# Nanobody design against a Microgenomates transcriptional repressor

Target, a transcriptional repressor from the Microgenomates group (possibly one domain of it): MNLDLTLSSLRDKGYKITNVRKEVVGIFSKADKPLSAGEVHNILQTSGLSVNKTTVYRELVFLLKAGCLIEVNLKPKEISYESKDLMHHHHLVCETCGKVDNVTNCLAKELEEDVLKKKGFKISRHSLEFYGTCADCSKKA

Starting nanobody, numbered sequentially along the chain: QVQLQESGGGLVQAGGSLRLSCAASGSTDILGRMGWYRQAPGKQREFVAISNLVTVKYAGSVKGRFTISRDNAKNTVYLQMNSLEPEDTAVYYCNVVDFGDDYWGQGTQVTVSA

The predicted pose of the binder on its target:
């Protein structure tokens, strides 16, 4: 997600770009992993924007409906959000500490191309998540 | 502080329909994940349906028969239950997850007679 291109696209569609909206788009333009609403709220607070929970949810709903974000279910009781442009990133979930990281899998694109070539089936989406133990938790033996 | 109140449970014959409601009070804010779980006698509580901010998910056993919806202006989540079967008999619980906080209703009984 590119910050300036996203803001320009939203303006072209007639949406107002408030300071909060610009900052939320900025958060996701820099993010390399899914973020929860609480994490977005904390980042905004740390950057000096005092917003309430409803404002955070309102901006997330807006960006989801505008097609800029997707909802990602990585934990049983917590939804996260990420840029739609990161859909081919696969998530690594530490079962010990709950840390979430990303890996990009170029082989998934090769598989999708091979399936289309061999079966004529055009894959529109896939979901692949990995669960295990992160490096930090593995070192604490 | 969020408080949840379920309503709409009751007794219905197989093939019938019920609509459950869960109203959240104590907050005017939009709530995050809202959902329904159920617990039959002697069984563990199981997932039925959830409504995220824009997407929904269903347990396989209820997909196509149950529909979850939400009204953020009223902080209310609904569960439309069609084509009810005796196996759907359970206490149905409303659940809300908001900024990591987990809230549960008291439950409403649904009984489906053969």
């Amino acid at each position: 997600m590119n910050l300036d291109l996203t803001l320009s696209s939203l303006r072209d569609k007639g949406y107002k770009i408030t300071n909060v909206r610009k900052e939320v788009v900025g958060i996701f333009s820099k993010a390399d992993k899914p973020l929860s609403a609480g994490e977005v709220h904390n980042i905004l607070q740390t950057s000096g924007l005092s917003v309430n929970k409803t404002t955070v949810y309102r901006e997330l709903v807006f960006l989801l409906k505008a097609g800029c974000l997707i909802e990602v279910n990585l934990k049983p009781k917590e939804i996260s959000y990420e840029s739609k442009d990161l859909m081919h990133h696969h998530h690594l979930v530490c079962e010990t500490c709950g840390k979430v990281d990303n890996v990009t899998n170029c082989l998934a694109k090769e598989l999708e191309e091979d399936v289309l070539k061999k079966k004529g089936f055009k894959i529109s989406r896939h979901s692949l998540e990995f669960y295990g133990t992160c490096a930090d938790c593995s070192k604490k033996a | 502080q969020v408080q949840l109140q379920e309503s709409g449970g009751g007794l219905v014959q197989a093939g019938g329909s019920l609509r459950l409601s869960c109203a959240a009070s104590g907050s005017t804010d939009i709530l995050g994940r809202m959902g329904w779980y159920r617990q039959a006698p002697g069984k563990q509580r199981e997932f039925v349906a959830i409504s995220n901010l824009v997407t929904v998910k269903y347990a396989g056993s209820v997909k196509g028969r149950f529909t979850i919806s939400r009204d953020n202006a009223k902080n209310t989540v609904y569960l439309q239950m069609n084509s009810l079967e005796p196996e759907d008999t359970a206490v149905y619980y409303c659940n809300v997850v908001d900024f990591g906080d987990d809230y549960w209703g008291q439950g409403t009984q649904v009984t489906v007679s053969a």

All structures and effects on binding described here come from computed models of the complex, not from experiment.

## CDR contacts around target Ile79

The variant p.Leu31Phe+p.Asn52Ala+p.Lys57Arg+p.Val97Thr ranks better than the starting design and becomes the incumbent. In CDR2, Ala52 keeps asparagine's packing against target Ile79 but gives up target Glu71, and Arg57 finds no stable partner. CDR1 residue 31 still only grazes target Tyr57, while CDR3 residue 97 loosens its contact with target Lys77. Contacts mostly thin out, so they do not explain the gain.

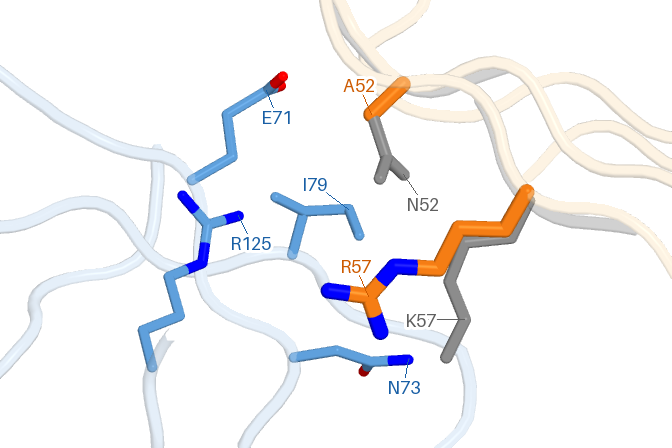
Changes p.Asn52Ala+p.Lys57Arg near target Glu71, Asn73 and Ile79, with old side chains gray, new ones orange and target residues blue. Throughout, dashed lines are the polar contacts of just the one model drawn; the text counts only contacts that most of the models share.

In CDR1, p.Asp29Gln+p.Arg33Leu is predicted to be tolerated, ranking about level with the incumbent, which stays. Gln29 loses aspartate's hydrogen bond to target Thr54, while Leu33 extends arginine's packing on target Ile79 to Lys77 and Glu78. The effects may cancel.

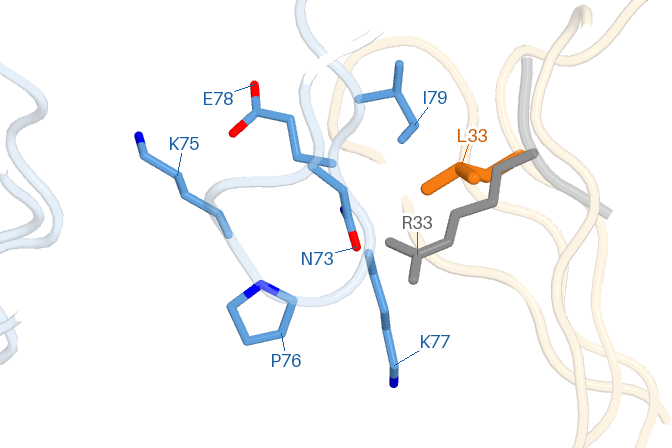
Change p.Arg33Leu beside target Lys77, Glu78 and Ile79.

## CDR3 and the helical face

For p.Val97Thr's successor at that site, combined with two CDR3 neighbors as p.Thr97Asp+p.Phe99Tyr+p.Gly100Thr, the prediction is a large loss. No reliable complex emerges. In the incumbent, Phe99 lies against target Ala37, Gly38, His41, Lys53 and Tyr57, with Thr97 and Gly100 at the fringe. Adding a charge and replacing a flexible glycine might disturb the loop that presents this ring.

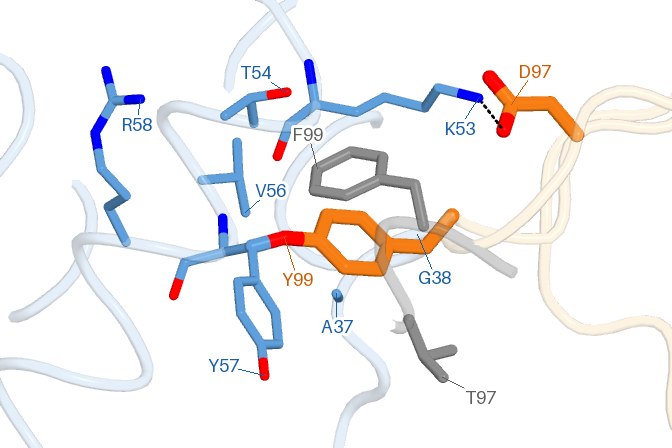
Changes p.Thr97Asp+p.Phe99Tyr with target Ala37, Gly38, Lys53 and Tyr57.

Predicted affinity is higher with p.Phe99Tyr+p.Asp102Glu, and both CDR3 changes are carried forward. Tyr99 retains the ring's packing and adds a hydrogen bond to target His41. The longer Glu102 reaches target Pro76, where aspartate had no lasting contact, and binder Arg33 also settles against that proline. Either change could be responsible.

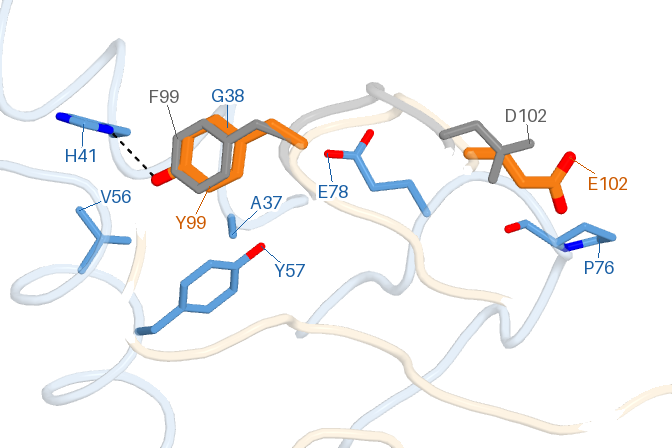
Changes p.Phe99Tyr+p.Asp102Glu with target His41, Tyr57 and Pro76.

The variant p.Thr28Ile+p.Asp98Tyr ranks far worse and is dropped. Both original residues meet target Lys53, CDR1 Thr28 by packing and CDR3 Asp98 through a salt bridge. The variant cannot be placed on the target with confidence, so the cause remains open.

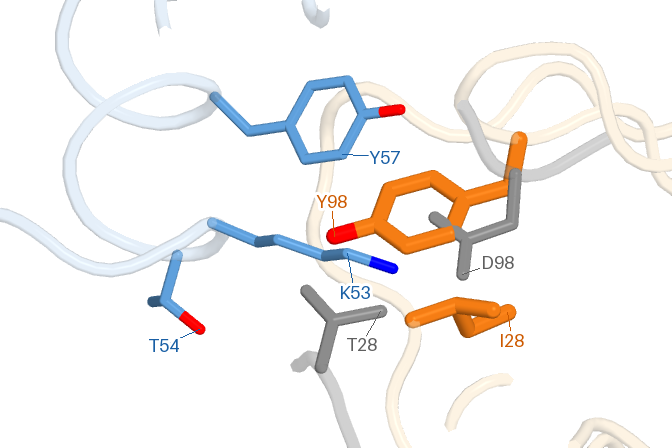
Changes p.Thr28Ile+p.Asp98Tyr, overlaid on the earlier pose, with target Lys53, Thr54 and Tyr57.

## Around target Tyr57

A predicted loss follows from p.Phe31Leu+p.Gly32Asn+p.Ile50Ser, leaving the incumbent in place. In CDR1, Asn32 hydrogen-bonds to target Tyr57 and Tyr81, which glycine only brushed. However, Leu31 and CDR2 Ser50 lose their light contacts with target Tyr57 and Leu74, respectively, and binder Arg57 stops packing on that leucine. The new hydrogen bonds may not repay the cost of burying an amide and shedding nonpolar contact.

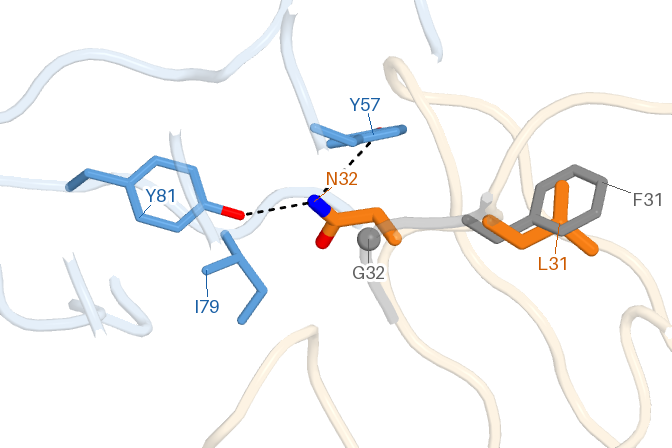
Changes p.Phe31Leu+p.Gly32Asn near target Tyr57, Ile79 and Tyr81.

The CDR3 pair p.Asp98Phe+p.Tyr99Phe is predicted to be advantageous and gives the new incumbent. Residue 98 trades its salt bridge with target Lys53 for packing on Lys53 and Tyr57. Phe99 gives up the hydrogen bond to target His41, but adds packing on target Val56 and bonds to Tyr57 through its own backbone. Adjacent phenyl rings plausibly suit the target's aromatic ring and the nonpolar stem of its lysine.

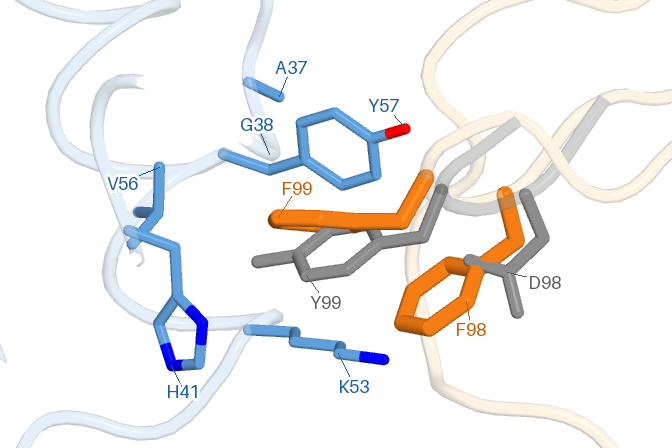
Changes p.Asp98Phe+p.Tyr99Phe, with the old binder overlaid on the new pose, near target His41, Lys53, Val56 and Tyr57.

With p.Ile30Leu+p.Arg33Ser+p.Ala52Gly, the design ranks better, and all three changes are kept. CDR1 residue 30 stays on target Tyr57 while swapping Thr54 for Arg58. Ser33 surrenders arginine's contacts with target Leu74 and Pro76, and CDR2 Gly52 is as lightly engaged as alanine was. Meanwhile, binder Ile50 gains packing on target Lys75 and Pro76, and binder Arg57 bonds to the backbone of target Leu74. Smaller side chains may let that target loop approach CDR2.

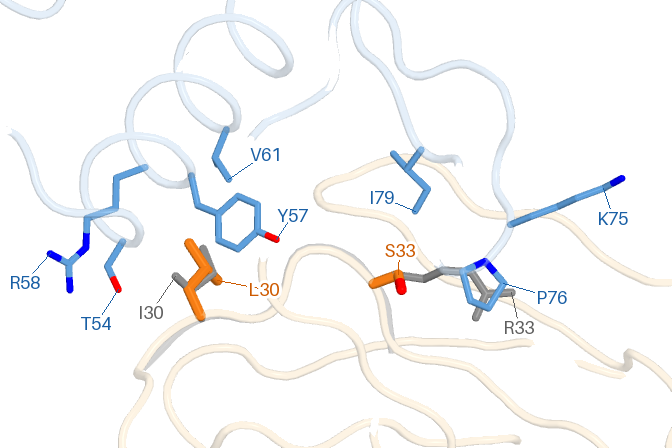
Changes p.Ile30Leu+p.Arg33Ser with target Tyr57, Arg58, Pro76 and Ile79.

## CDR2, the hydrophobic patch and the target loop

Predicted affinity is much lower for p.Gly32Pro+p.Leu53Glu+p.Arg57Lys+p.Phe99Tyr, which is discarded. CDR2 Leu53 had packed against target Tyr57, Leu60, Val61, Leu64 and Tyr81. Glutamate bonds to Tyr57 but keeps only Val61 as a packing partner, and its charge probably suits this oily patch poorly. Binder Pro32 loses glycine's backbone bond to target Tyr57, binder Lys57 moves from target Leu74 to Asn73, and Tyr99 stops packing on target Val56 and Tyr57. The whole binder shifts.

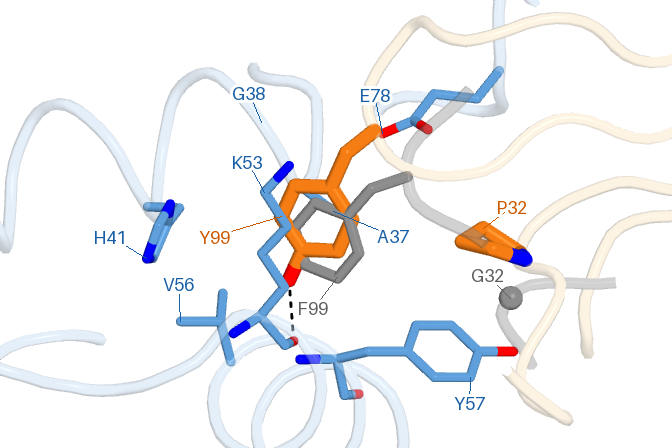
Changes p.Gly32Pro+p.Phe99Tyr with target His41, Lys53, Val56 and Tyr57.

The variant p.Gly52Arg+p.Phe98Tyr is predicted to be strongly damaging, so the incumbent stands. Tyr98 keeps phenylalanine's contacts with target Lys53 and Tyr57. Arg52 packs on target Glu71 and Ile79, but binder Ile50 loses target Leu74, Lys75 and Pro76. Bulk at 52 may push the loop away, although a cost from the tyrosine hydroxyl cannot be excluded.

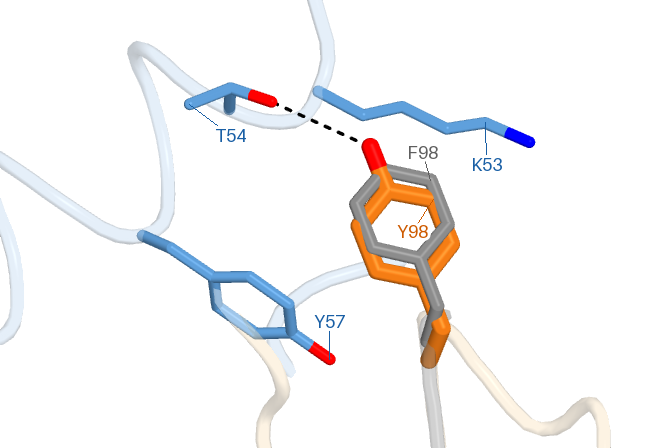
Change p.Phe98Tyr beside target Lys53, Thr54 and Tyr57.

A large predicted loss rules out p.Asp29Met+p.Phe31Trp+p.Ser33Thr+p.Leu53Asn. Asn53 hydrogen-bonds to target Tyr57 but abandons leucine's hydrophobic packing, and Met29 forfeits a salt bridge to target Arg58. Trp31 and Thr33 engage target Tyr57 and Ile79 more closely, yet the binder repositions and its Leu30 loses its packing. A polar residue at 53 is again a likely contributor.

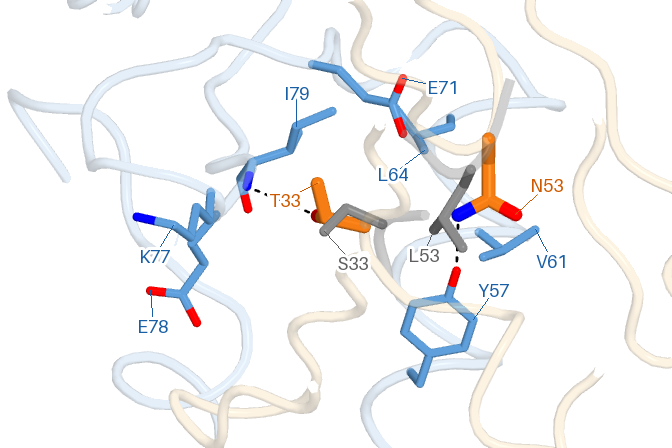
Changes p.Ser33Thr+p.Leu53Asn, with the old binder overlaid on the new pose, near target Tyr57, Val61, Leu64 and Ile79.

The combination p.Leu30Ile+p.Gly52Tyr+p.Val56Ala ranks worse and is not kept. Ile30 returns from target Arg58 to Thr54, and CDR2 Ala56 loses a faint contact with target Leu74. Tyr52 bonds to target Asn73 and packs on Ile79, but binder Ile50 again comes off the target loop, consistent with crowding at 52.

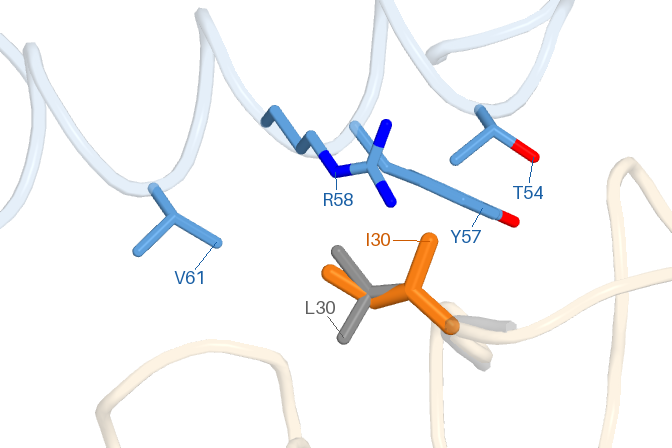
Change p.Leu30Ile with target Thr54, Tyr57 and Arg58.

## CDR3 between the helices and the loop

The variant p.Thr97Gln+p.Phe99Tyr ranks far below the incumbent, which is retained. Residue 97 moves from target Pro76 to Lys77, bonding to its backbone. Tyr99 bonds to the backbone of target Lys53 but no longer packs on His41 or Val56. Binder Ile50 and Arg57 also lose some of their hold on the target loop. Since Tyr99 featured in an earlier predicted gain, its effect may depend on its neighbors, or Gln97 may be the problem.

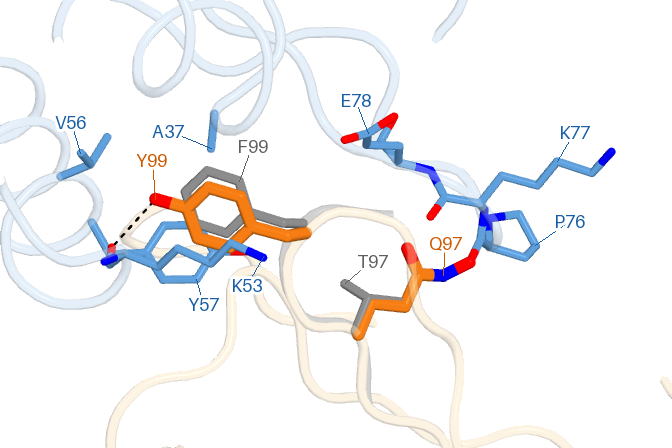
Changes p.Thr97Gln+p.Phe99Tyr, with the old binder overlaid on the new pose, near target Lys53, Val56, Pro76 and Lys77.

Combining p.Leu30Asp+p.Gly52Tyr+p.Gly100Pro is predicted to be severely damaging, and the variant is set aside. It has no dependable pose to inspect. Possible causes are a charge replacing leucine against target Tyr57 and Arg58, bulk at 52, and a stiffened CDR3 backbone near target Lys77.

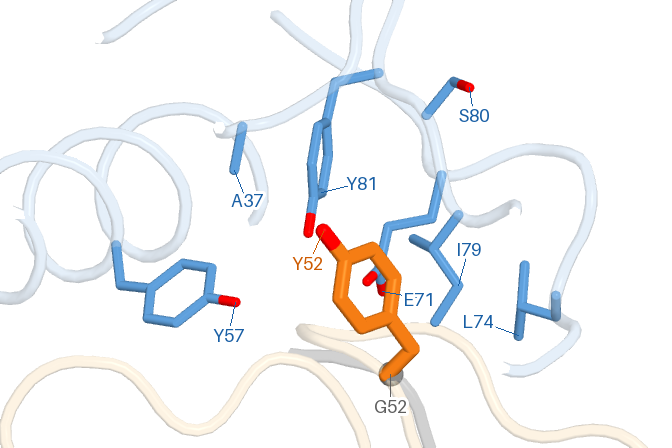
Change p.Gly52Tyr, overlaid on the earlier pose, near target Glu71, Leu74 and Ile79.

For p.Phe31Leu+p.Leu53Lys+p.Phe99Asn+p.Glu102Asn, the predicted loss is large and the incumbent stays. The model finds no convincing arrangement. Making both Leu53 and Phe99 polar removes the binder's broadest nonpolar contacts, which probably matters more than altering Phe31 at the edge of target Tyr57 or Glu102 on target Lys77.

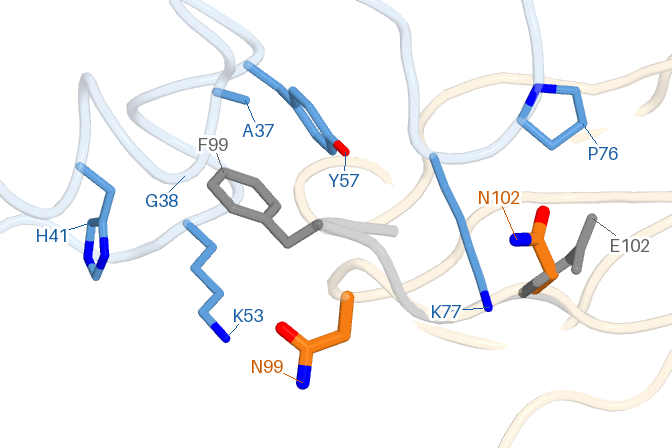
Changes p.Phe99Asn+p.Glu102Asn, overlaid on the earlier pose, with target His41, Tyr57 and Lys77.

Predicted affinity is lower with p.Phe98Asp+p.Glu102Asp, and neither change is adopted. Asp102 adds a salt bridge to target Lys77, but Asp98 only skims target Lys53 and Tyr57, where phenylalanine packed. Binder Ile50 and Thr97 also lose target Pro76. The ring's packing appears to be worth more than an extra charge pair.

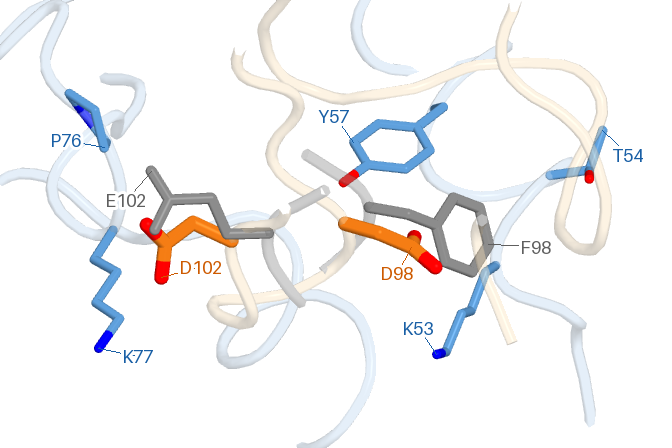
Changes p.Phe98Asp+p.Glu102Asp with target Lys53, Tyr57 and Lys77.

## What the target wants from a binder

The best design carries p.Ile30Leu+p.Leu31Phe+p.Arg33Ser+p.Asn52Gly+p.Lys57Arg+p.Val97Thr+p.Asp98Phe+p.Asp102Glu. It ranks far better than the start, and its interface is predicted with confidence.

Final sequence: QVQLQESGGGLVQAGGSLRLSCAASGSTDLFGSMGWYRQAPGKQREFVAISGLVTVRYAGSVKGRFTISRDNAKNTVYLQMNSLEPEDTAVYYCNVTFFGDEYWGQGTQVTVSA

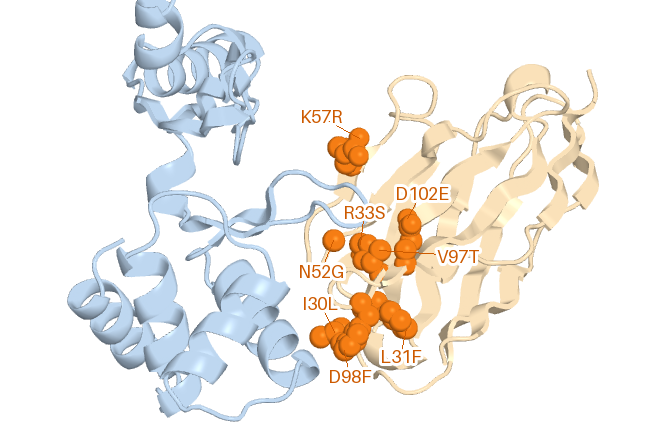
The whole final complex, with the target pale blue, the binder pale orange and side chains that differ from the start as orange spheres.

The predictions favor surrounding target Tyr57 with nonpolar side chains from all three CDRs: Leu30, Leu53, Phe98 and Phe99. Binder Leu53 also covers target Leu60, Val61, Leu64 and Tyr81. Position 99 needs an aromatic ring against target Ala37, Gly38 and His41, with phenylalanine the safer choice beside Phe98.

Polar contacts frame this core. The backbone of binder residues 53 to 55 bonds to target Glu71, binder Gly32 bonds to target Tyr57, and binder Asp29 pairs with target Arg58. Small residues at binder positions 33 and 52 appear to leave room for binder Ile50 and Arg57 to hold the target loop from Leu74 to Pro76.

The models disfavor variants with polar or charged residues at 53, bulky ones at 52, or replacements for Gly32 or Gly100. These changes always came with others, so their individual effects are inferred. Overall, the predictions favor preserving nonpolar packing over trading it for new hydrogen bonds or salt bridges.